The target was a site-specific integrase from Enterobacterales.

Target sequence: MGKKSARRSRVLTDDEIRDLWRSINTDYDNHELSYENRIILRFLVVFGCRLSEVLLSSWVEWDFDKKLWRVPADHSKNGREIIRPIPDGMFNWLVTLKKITGNKENVIGFDMRQCTASVTIGKTWKRMKHSEKWTAHDMRRVFATKLSDHGFEHNVVEQLLGHTLGGVAGVYNRSQYMDRKKEAMNWWYDYLNKQISGDSNDSNSYA

Starting minibinder sequence: MRSLEELKAELEELLDRAIDAQQNGPPKERRKIIKELAKDHKEIFREYKRRAKEDGGATGSDVFDLELGQQAIMRLAKRER

The two are predicted to dock like this:
């Protein structure tokens, strides 16, 4: 296995996930993450999506009535639409973001090349004093691993990641997949918030 | 003393007014208006966070949503130079 990466499966610990989620949600004065990186990382962490899917996203992809994010086929690595439910708890944050950026071409409200975003996000582990490097792509691994460990079905997780389903997956009711995907997204968002629910964001910001 | 809901509504209104000032305000007055709105927003957001913590701090969700608005208004205030 001379070509196999030694770092096949970097999955952040619960402490590292807590640190990251706290930094994403801490006000700007804490300076661990820039405004831009907080927005990008929130999408990456919550949706387990690819960096390009965030950077290319426009508001036409977002159905606020059905609470869905529809990544179009031409933005998807596999050339297929990816449908991700919006977690209920994130909905108001997205409404606020749309107020701020709704007159812009993209959802995030700024242009950033993928190489630039990859580099700046790739430095985050060091700023957080984590002992092992992680990158934007590792957010997908965390998402998939935590959902699977909690017991969500392989096909549900694979659809959320934007992977094609193999075998007899087409015999399952698509309405059941959407309901299970929504349950997974809501569980994941609740899990993230539970990591910091005993922490007030007041002590470090206002001392 | 204003309720948490009243503070939240004022924060949302201040954000809306800052966005409107940025898009539609007279250029000479826009800078001053946005900076005053950002100052007011910062004070009210500090009070909101204090009051939300006193109520048990049960959820950070509203705080996280409102913090996005504060960051946005502060960035608008910086752009005016």
């Amino acid at each position: 296995m001379g070509k196999k990466s030694a770092r096949r499966s970097r999955v952040l610990t619960d402490d590292e996930i807590r640190d990251l989620w706290r930094s994403i949600n801490t006000d700007y004065d804490n300076h661990e993450l820039s405004y831009e990186n907080r927005i990008i990382l929130r999408f990456l962490v919550v949706f387990g999506c690819r960096l390009s899917e965030v950077l290319l996203s426009s508001w036409v992809e977002w159905d606020f009535d059905k609470k869905l994010w529809r990544v179009p086929a031409d933005h998807s690595k596999n050339g297929r639409e990816i449908i991700r439910p919006i977690p209920d708890g994130m909905f108001n944050w997205l409404v606020t973001l749309k107020k701020i950026t709704g007159n812009k071409e993209n959802v995030i409200g700024f242009d950033m090349r993928q190489c630039t975003a990859s580099v700046t996000i790739g430095k985050t582990w060091k700023r957080m004093k984590h002992s092992e490097k992680w990158t934007a792509h590792d957010m997908r691994r965390v998402f998939a691993t935590k959902l699977s460990d909690h017991g969500f079905e392989h096909n549900v997780v694979e659809q959320l990641l934007g992977h094609t389903l193999g075998g007899v997956a087409g015999v399952y009711n698509r309405s059941q997949y959407m309901d299970r995907k929504k349950e997974a997204m809501n569980w994941w968002y609740d899990y993230l918030n539970k990591q910091i629910s005993g922490d007030s964001n007041d002590s470090n910001s206002y001392a | 003393m204003r309720s948490l809901e009243e503070l939240k509504a004022e924060l949302e209104e201040l954000l809306d007014r800052a966005i409107d000032a940025q898009q539609n305000g007279p250029p000479k007055e826009r800078r001053k208006i946005i900076k005053e709105l950002a100052k007011d927003h910062k004070e009210i957001f500090r009070e909101y966070k204090r009051r939300a913590k006193e109520d048990g701090g049960a959820t950070g969700s509203d705080v996280f949503d409102l913090e996005l608005g504060q960051q946005a208004i502060m960035r608008l205030a910086k752009r005016e130079r």

All structures and binding outcomes described here came from computational prediction, and none was measured.

## Trial 1

Asp65→Asn/Leu68→Lys, both in the binder's third helix, was predicted to destabilize the complex severely. Leu68 had rested among the target's Trp93, Thr96, Leu97 and Ile100, while Asp65 lay against Asn92 and Trp93 and hydrogen-bonded to the Trp93 backbone. The variant could not be placed reliably on the target. Burying a charged lysine in such greasy surroundings was the likelier cost, though the two swaps were not separated.

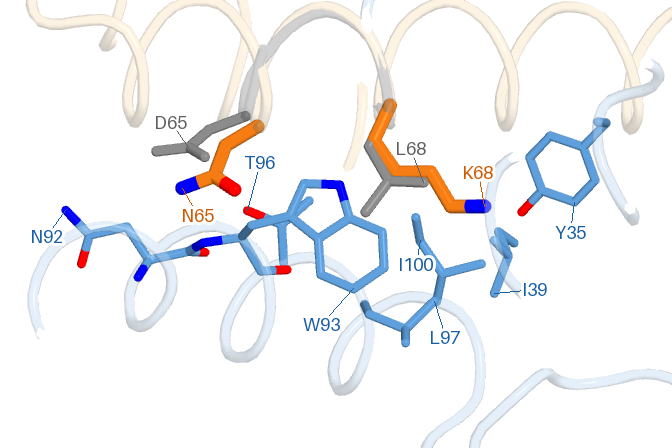
Asp65→Asn/Leu68→Lys laid onto the earlier design's pose near the target's Asn92, Trp93, Thr96, Leu97 and Ile100, with old side chains gray, new ones orange and target residues blue. These views use one predicted model apiece and draw its polar contacts as dashes; the description keeps to bonds found in a majority of the models.

## Trial 2

With Asp16→Trp/Glu67→Tyr, predicted binding was greatly reduced. Asp16, in the first helix, had formed a salt bridge with the target's Lys99. Glu67, in the third, had formed one with the target's Arg38 and hydrogen-bonded to the Tyr28 backbone. No trustworthy pose emerged, but neutral aromatic rings could have replaced neither charge pair, which may explain the loss.

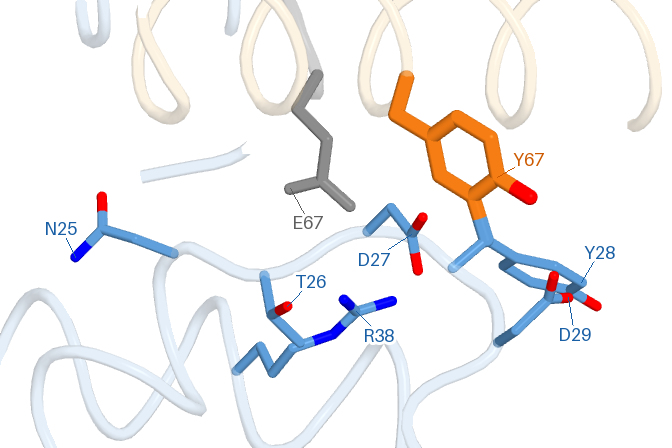
Glu67→Tyr beside the target's Thr26, Asp27, Tyr28 and Arg38.

## Trial 3

The modelled interaction got far weaker with Leu15→Tyr/Leu68→Phe. Leu15, in the first helix, had only grazed the target's Thr96 and Ile100, whereas Leu68 was nestled in the patch between Trp93 and Ile100. The variant's placement was again uncertain. Phenylalanine is hydrophobic like leucine, so any fault there probably lay in its larger, flatter shape, though Tyr15 could also have interfered.

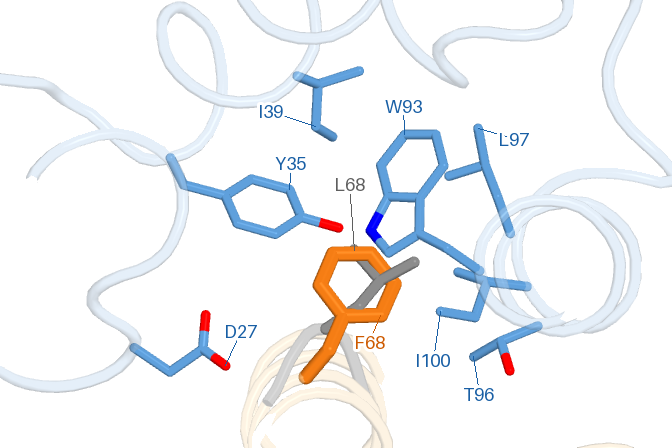
Leu68→Phe among the target's Trp93, Thr96, Leu97 and Ile100.

## Trial 4

Phe64→Tyr/Glu67→Gln, both in the third helix, was predicted to stabilize the complex greatly and became the running best. Tyr64 kept phenylalanine's contacts with the target's Asn25 and Ile196 and also reached Asn193. Glu67 had sat close to the target's Asp27, acid against acid, whereas neutral Gln67 hydrogen-bonded to it. Nearby, the binder's Gln70 and Gln71 gained hydrogen bonds to the target's backbone.

Turning a repulsion into a hydrogen bond plausibly outweighed losing the salt bridge with the target's Arg38, although Tyr64 may share the credit.

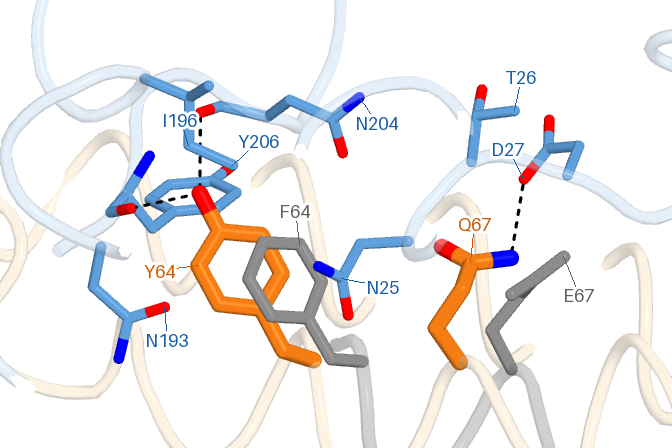
Phe64→Tyr/Glu67→Gln with the target's Asn25, Thr26, Asp27, Asn193 and Ile196.

## Trial 5

Leu15→Trp/Gln23→Arg, both in the first helix, sharply reduced predicted binding. The old side chains had hardly reached the target. Trp15 now leaned on the target's Lys99 and Ile100, and Arg23 hydrogen-bonded to Asn103 and the Ile100 backbone. However, the binder's Ile19 lost touch with the target's Ile100, and its Gln70 with Asp27. The larger residues may have displaced useful packing, but the contacts did not account for so large a drop.

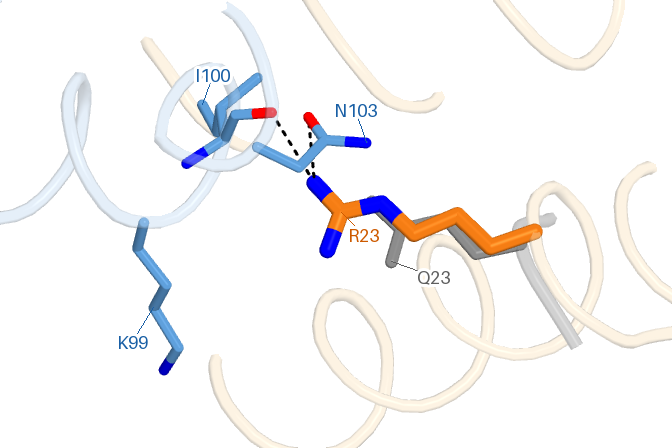
Gln23→Arg near the target's Lys99, Ile100 and Asn103.

## Trial 6

Ala52→Tyr/Gly69→Leu made the modelled interaction much weaker. Ala52, in the second helix, had no consistent contact with the target, and Gly69, in the third, just brushed the target's Thr96. The variant had no dependable pose. Both swaps added bulk where there had been almost none, which could have crowded the interface or the binder's own helices.

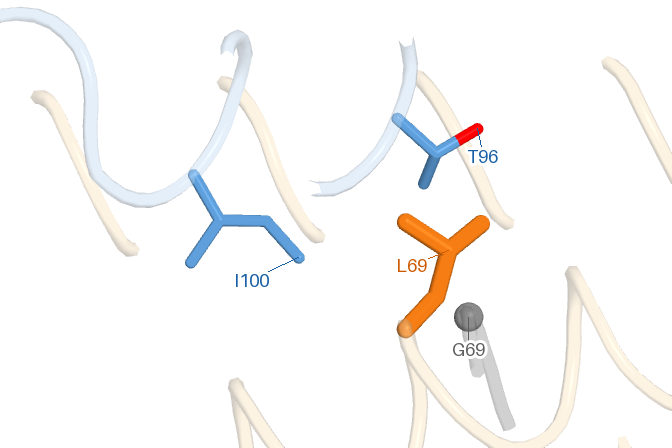
Gly69→Leu facing the target's Thr96 and Ile100.

## Trial 7

Predicted binding improved with Gly60→Lys/Ser61→Asn, and both swaps joined the running best. At the start of the third helix, Gly60 had made no lasting contact and Ser61 had only skimmed the target's Gly89. Lys60 lay against the target's Ser197 and hydrogen-bonded to the Ser203 backbone, while Asn61 hydrogen-bonded to Asn193. Longer polar side chains apparently extended the interface toward the target's C-terminal end.

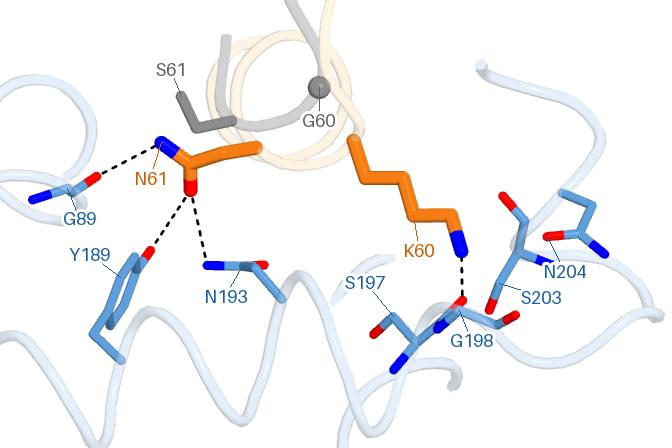
Gly60→Lys/Ser61→Asn near the target's Gly89, Asn193, Ser197 and Ser203.

## Trial 8

Ala38→Phe/Asp65→Ile was predicted to stabilize the complex, and this variant took over as the running best. In the second helix, Phe38 reached the target's Tyr28, which alanine had not, and the binder's Lys42 settled against the same ring. Ile65 kept aspartate's contacts with the target's Asn92 and Trp93 and added Thr96.

Both swaps put nonpolar surface next to aromatic residues, a likely source of the gain. The binder's Ala58 and Lys60 also gained hydrogen bonds to the target's terminal backbone, although its Asn61 let go of the target's Asn193.

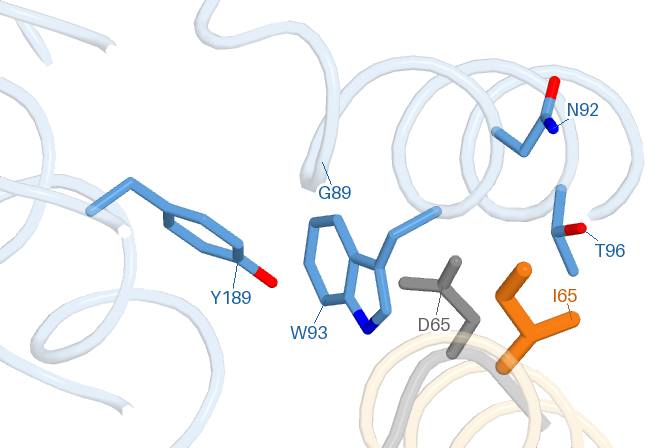
Asp65→Ile beside the target's Asn92, Trp93 and Thr96.

## Trial 9

Asn61→Phe/Ile65→Gln was predicted to destabilize the complex heavily. In the running best, Asn61 hydrogen-bonded to the target's Tyr189 and the Gly89 backbone. Phenylalanine's ring could not do this and lay against Asn193 and Ile196 instead. Gln65 scarcely met the residues that Ile65 had covered. Each site seemed to have received the chemistry better suited to the other, a greasy ring for hydrogen-bonding partners and an amide for a packing surface.

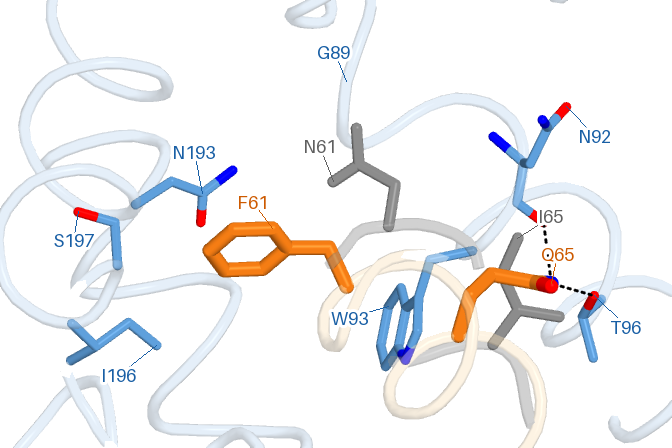
Asn61→Phe/Ile65→Gln with the target's Gly89, Asn92, Trp93, Thr96, Asn193 and Ile196.

## Trial 10

Ala52→Gly/Arg75→Lys left predicted binding essentially unchanged, so the running best stayed as it was. Lys75, late in the third helix, reproduced arginine's packing on the target's Tyr35 and its salt bridge with Glu36. Gly52 gave up most of the contact that Ala52 had by now made with the target's Tyr206. This suggested that the alanine contact was minor and that either long, positive side chain could serve at position 75.

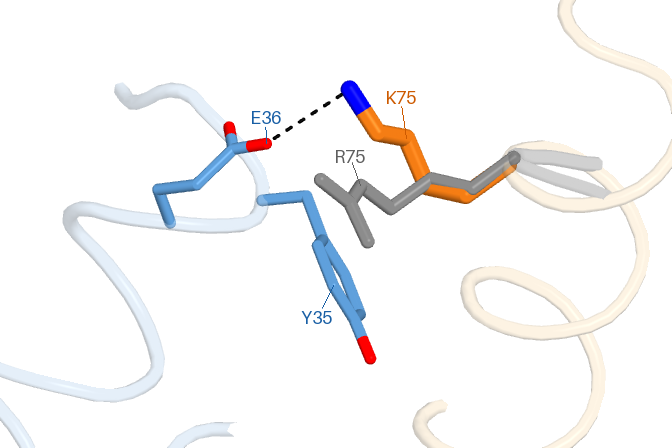
Arg75→Lys next to the target's Tyr35 and Glu36.

## Trial 11

The modelled interaction weakened with Phe38→Ile/Tyr64→Gln. Ile38 fell short of the target's Tyr28, and the binder's Lys42 lost that contact too. Tyr64 had both packed against and hydrogen-bonded to the target's Trp21 and Asn193. Gln64 found hydrogen bonds to Asn25, Tyr189 and Asn193 but no longer met Trp21. The new polar contacts apparently could not make up for the lost aromatic packing.

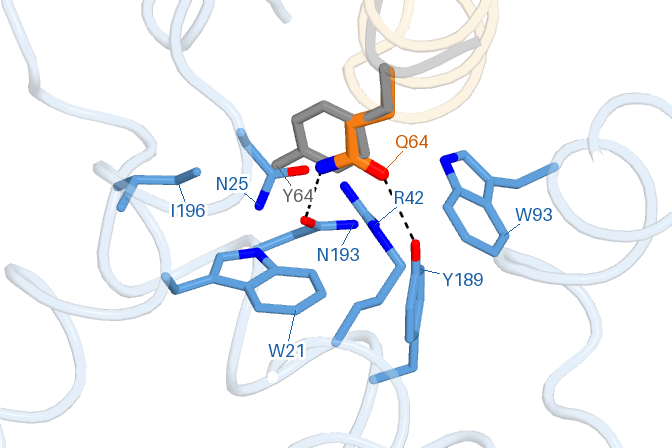
Tyr64→Gln among the target's Trp21, Asn25, Tyr189 and Asn193.

## Trial 12

Under Leu15→Tyr/Gln67→Ile, predicted binding fell steeply. Tyr15 touched the target's Ile100, as Leu15 did in the running best, but the binder's Ile19 slipped off the target's Lys99. Ile67 stayed against the target's Thr26 yet had no side-chain donor for Asp27. Leaving that acid without its partner was a plausible cost. So was the ring at position 15, since trials 3 and 5 had also placed one there.

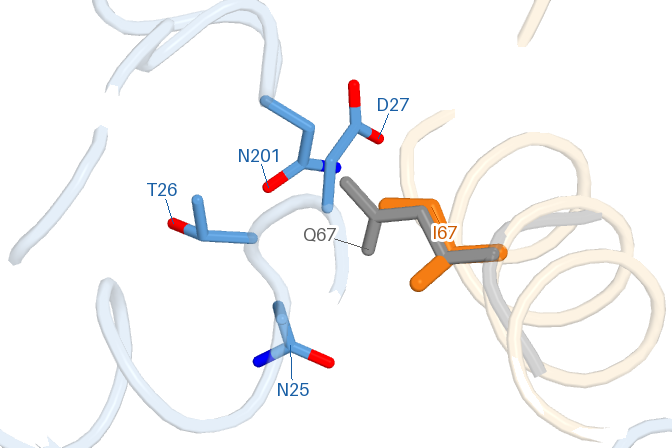
Gln67→Ile beside the target's Asn25, Thr26 and Asp27.

## Trial 13

Leu68→Met/Gln71→Glu was predicted to destabilize the complex. Met68 touched the same target residues as leucine. Glu71, one helical turn along, remained against the target's Tyr28 and Tyr35 and gained a salt bridge with Arg38, but lost glutamine's hydrogen bond to the Thr26 backbone. The binder's Tyr64 also lost its hydrogen bond to the target's Trp21. The new charge pair perhaps failed to repay these losses, or flexible methionine may have fitted less snugly.

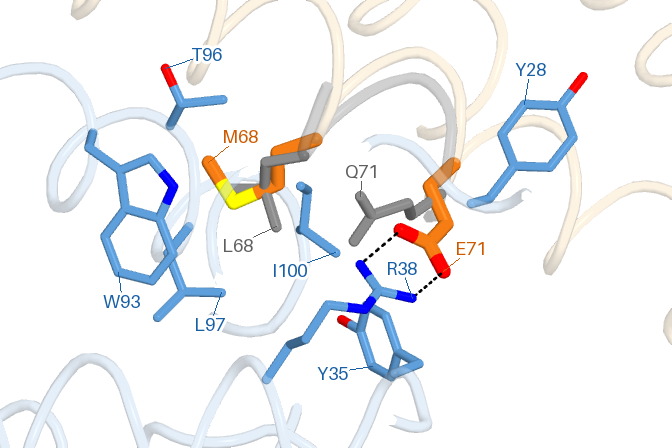
Leu68→Met/Gln71→Glu with the target's Tyr28, Tyr35, Arg38, Trp93, Leu97 and Ile100.

## Trial 14

A far weaker modelled interaction followed Leu68→Ser/Arg75→Asn. Small, polar Ser68 made only glancing contact with the target's Trp93 and Thr96 and none with Leu97 or Ile100. Asn75 still touched the target's Tyr35 but had no charge to pair with Glu36. Hydrophobic packing and a salt bridge were thus removed together, and both probably contributed.

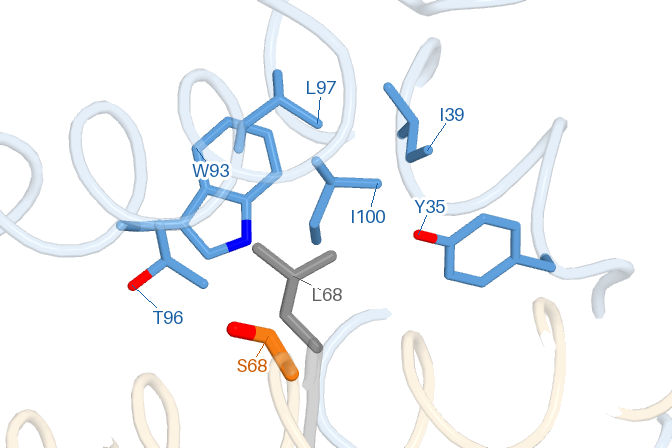
Leu68→Ser facing the target's Trp93, Thr96, Leu97 and Ile100.

## Trial 15

Tyr64→Thr/Met74→Ile, both in the third helix, greatly reduced predicted binding. Thr64 hydrogen-bonded to the target's Asn25 but reached neither Trp21 nor Asn193. Met74 had rested on the target's Tyr28, whereas Ile74 did not, and the binder's Phe38 and Lys42 came off that ring as well. These shorter, branched side chains seemed to lack the reach needed at either site.

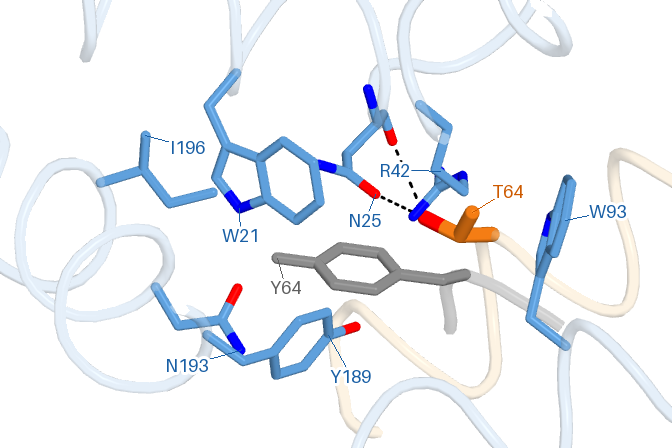
Tyr64→Thr near the target's Trp21, Asn25 and Asn193.

## Trial 16

With Ala58→Asn/Arg75→Ser, the complex was predicted to be much less stable. Ala58, in the loop before the third helix, had packed against the target's Tyr206 and shared a backbone hydrogen bond with Ala207, and Asn58 kept neither. Ser75 retained contact with the target's Tyr35 but lost the salt bridge to Glu36. Alongside trials 10 and 14, this pointed to a need for positive charge at position 75, though the loop swap may have been costly too.

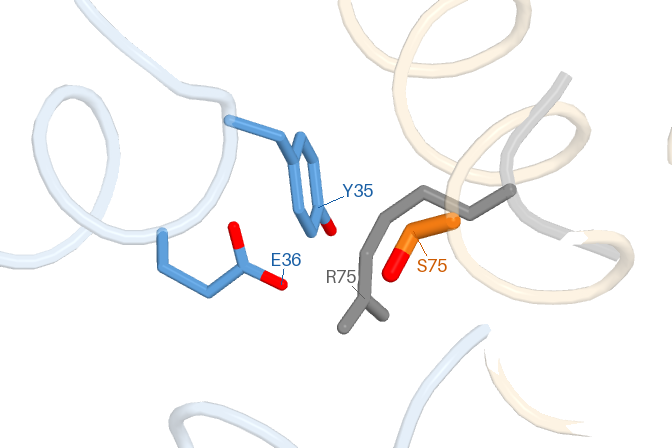
Arg75→Ser next to the target's Tyr35 and Glu36.

## Trial 17

Phe38→Leu/Thr59→Ser weakened the modelled interaction. Like isoleucine before it, Leu38 failed to reach the target's Tyr28, and the binder's Lys42 again lost its hold there. In the binder's loop, Ser59 dropped threonine's faint contact with the target's Tyr206 and Ala207, and the neighbouring Ala58 and Lys60 lost hydrogen bonds to that stretch of backbone. Threonine may have mattered more for shaping the loop than for touching the target.

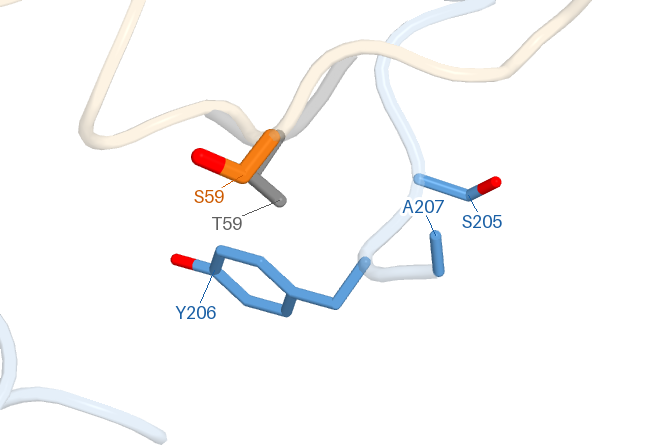
Thr59→Ser near the target's Ser205, Tyr206 and Ala207.

## Trial 18

Predicted binding was much reduced by Thr59→Phe/Leu68→Val. Val68 still met the target's Trp93 and Thr96 but no longer Leu97 or Ile100, and Phe59 found no stable partner. The binder shifted on the target, and its Ala52 and Ala58 lost contacts with the target's tail. Valine was probably too short to fill the patch, although the altered loop could also have caused the shift.

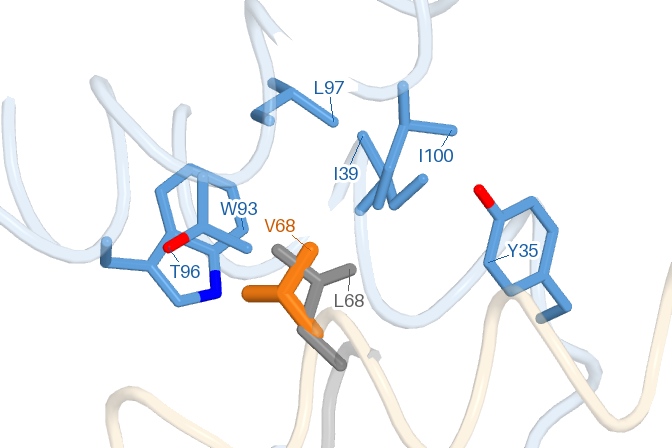
Leu68→Val among the target's Trp93, Thr96, Leu97 and Ile100.

## The final design

The best design overall came from trial 8 and carried Ala38→Phe/Gly60→Lys/Ser61→Asn/Phe64→Tyr/Asp65→Ile/Glu67→Gln. Its predicted binding was far better than that of the starting design, and its interface was modelled with confidence.

Final sequence: MRSLEELKAELEELLDRAIDAQQNGPPKERRKIIKELFKDHKEIFREYKRRAKEDGGATKNDVYILQLGQQAIMRLAKRER

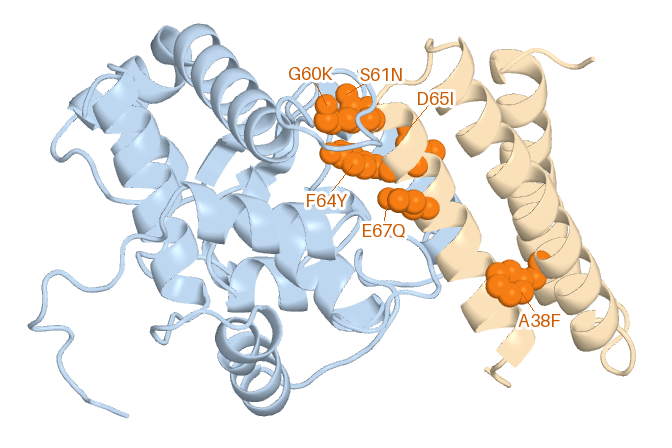
The whole final complex, with the target pale blue, the binder pale orange and the side chains that differ from the start as orange spheres.

## What this target wants

Because swaps came in pairs, preferences at single positions remained inferences. The predictions favored an interface carried by the binder's third helix, with Leu68 filling the target's Trp93, Thr96, Leu97 and Ile100 patch and nonpolar Ile65 beside it. Every variant that replaced Leu68 fared worse, whether with a charged, polar, aromatic, shorter or more flexible residue.

Around that core, they favored Tyr64 for packing and hydrogen bonding at the target's Trp21 and Asn193, and neutral amides at binder positions 61, 67 and 71 for the target's Tyr189, Asp27 and Thr26 backbone, respectively. Arginine or lysine at 75 suited the target's Glu36. Phe38 and Met74 had the reach to cover the target's Tyr28, while Lys60 and the native Ala58 and Thr59 loop engaged its tail. The retained Asp16 and Lys49 paired with the target's Lys99 and Asp27.

The predictions argued against an acid at binder position 67, aromatic rings at 15, added bulk at 52 together with 69, and shorter side chains at 38, 64, 68 or 75. They also warned against accepting a new contact at the price of established packing.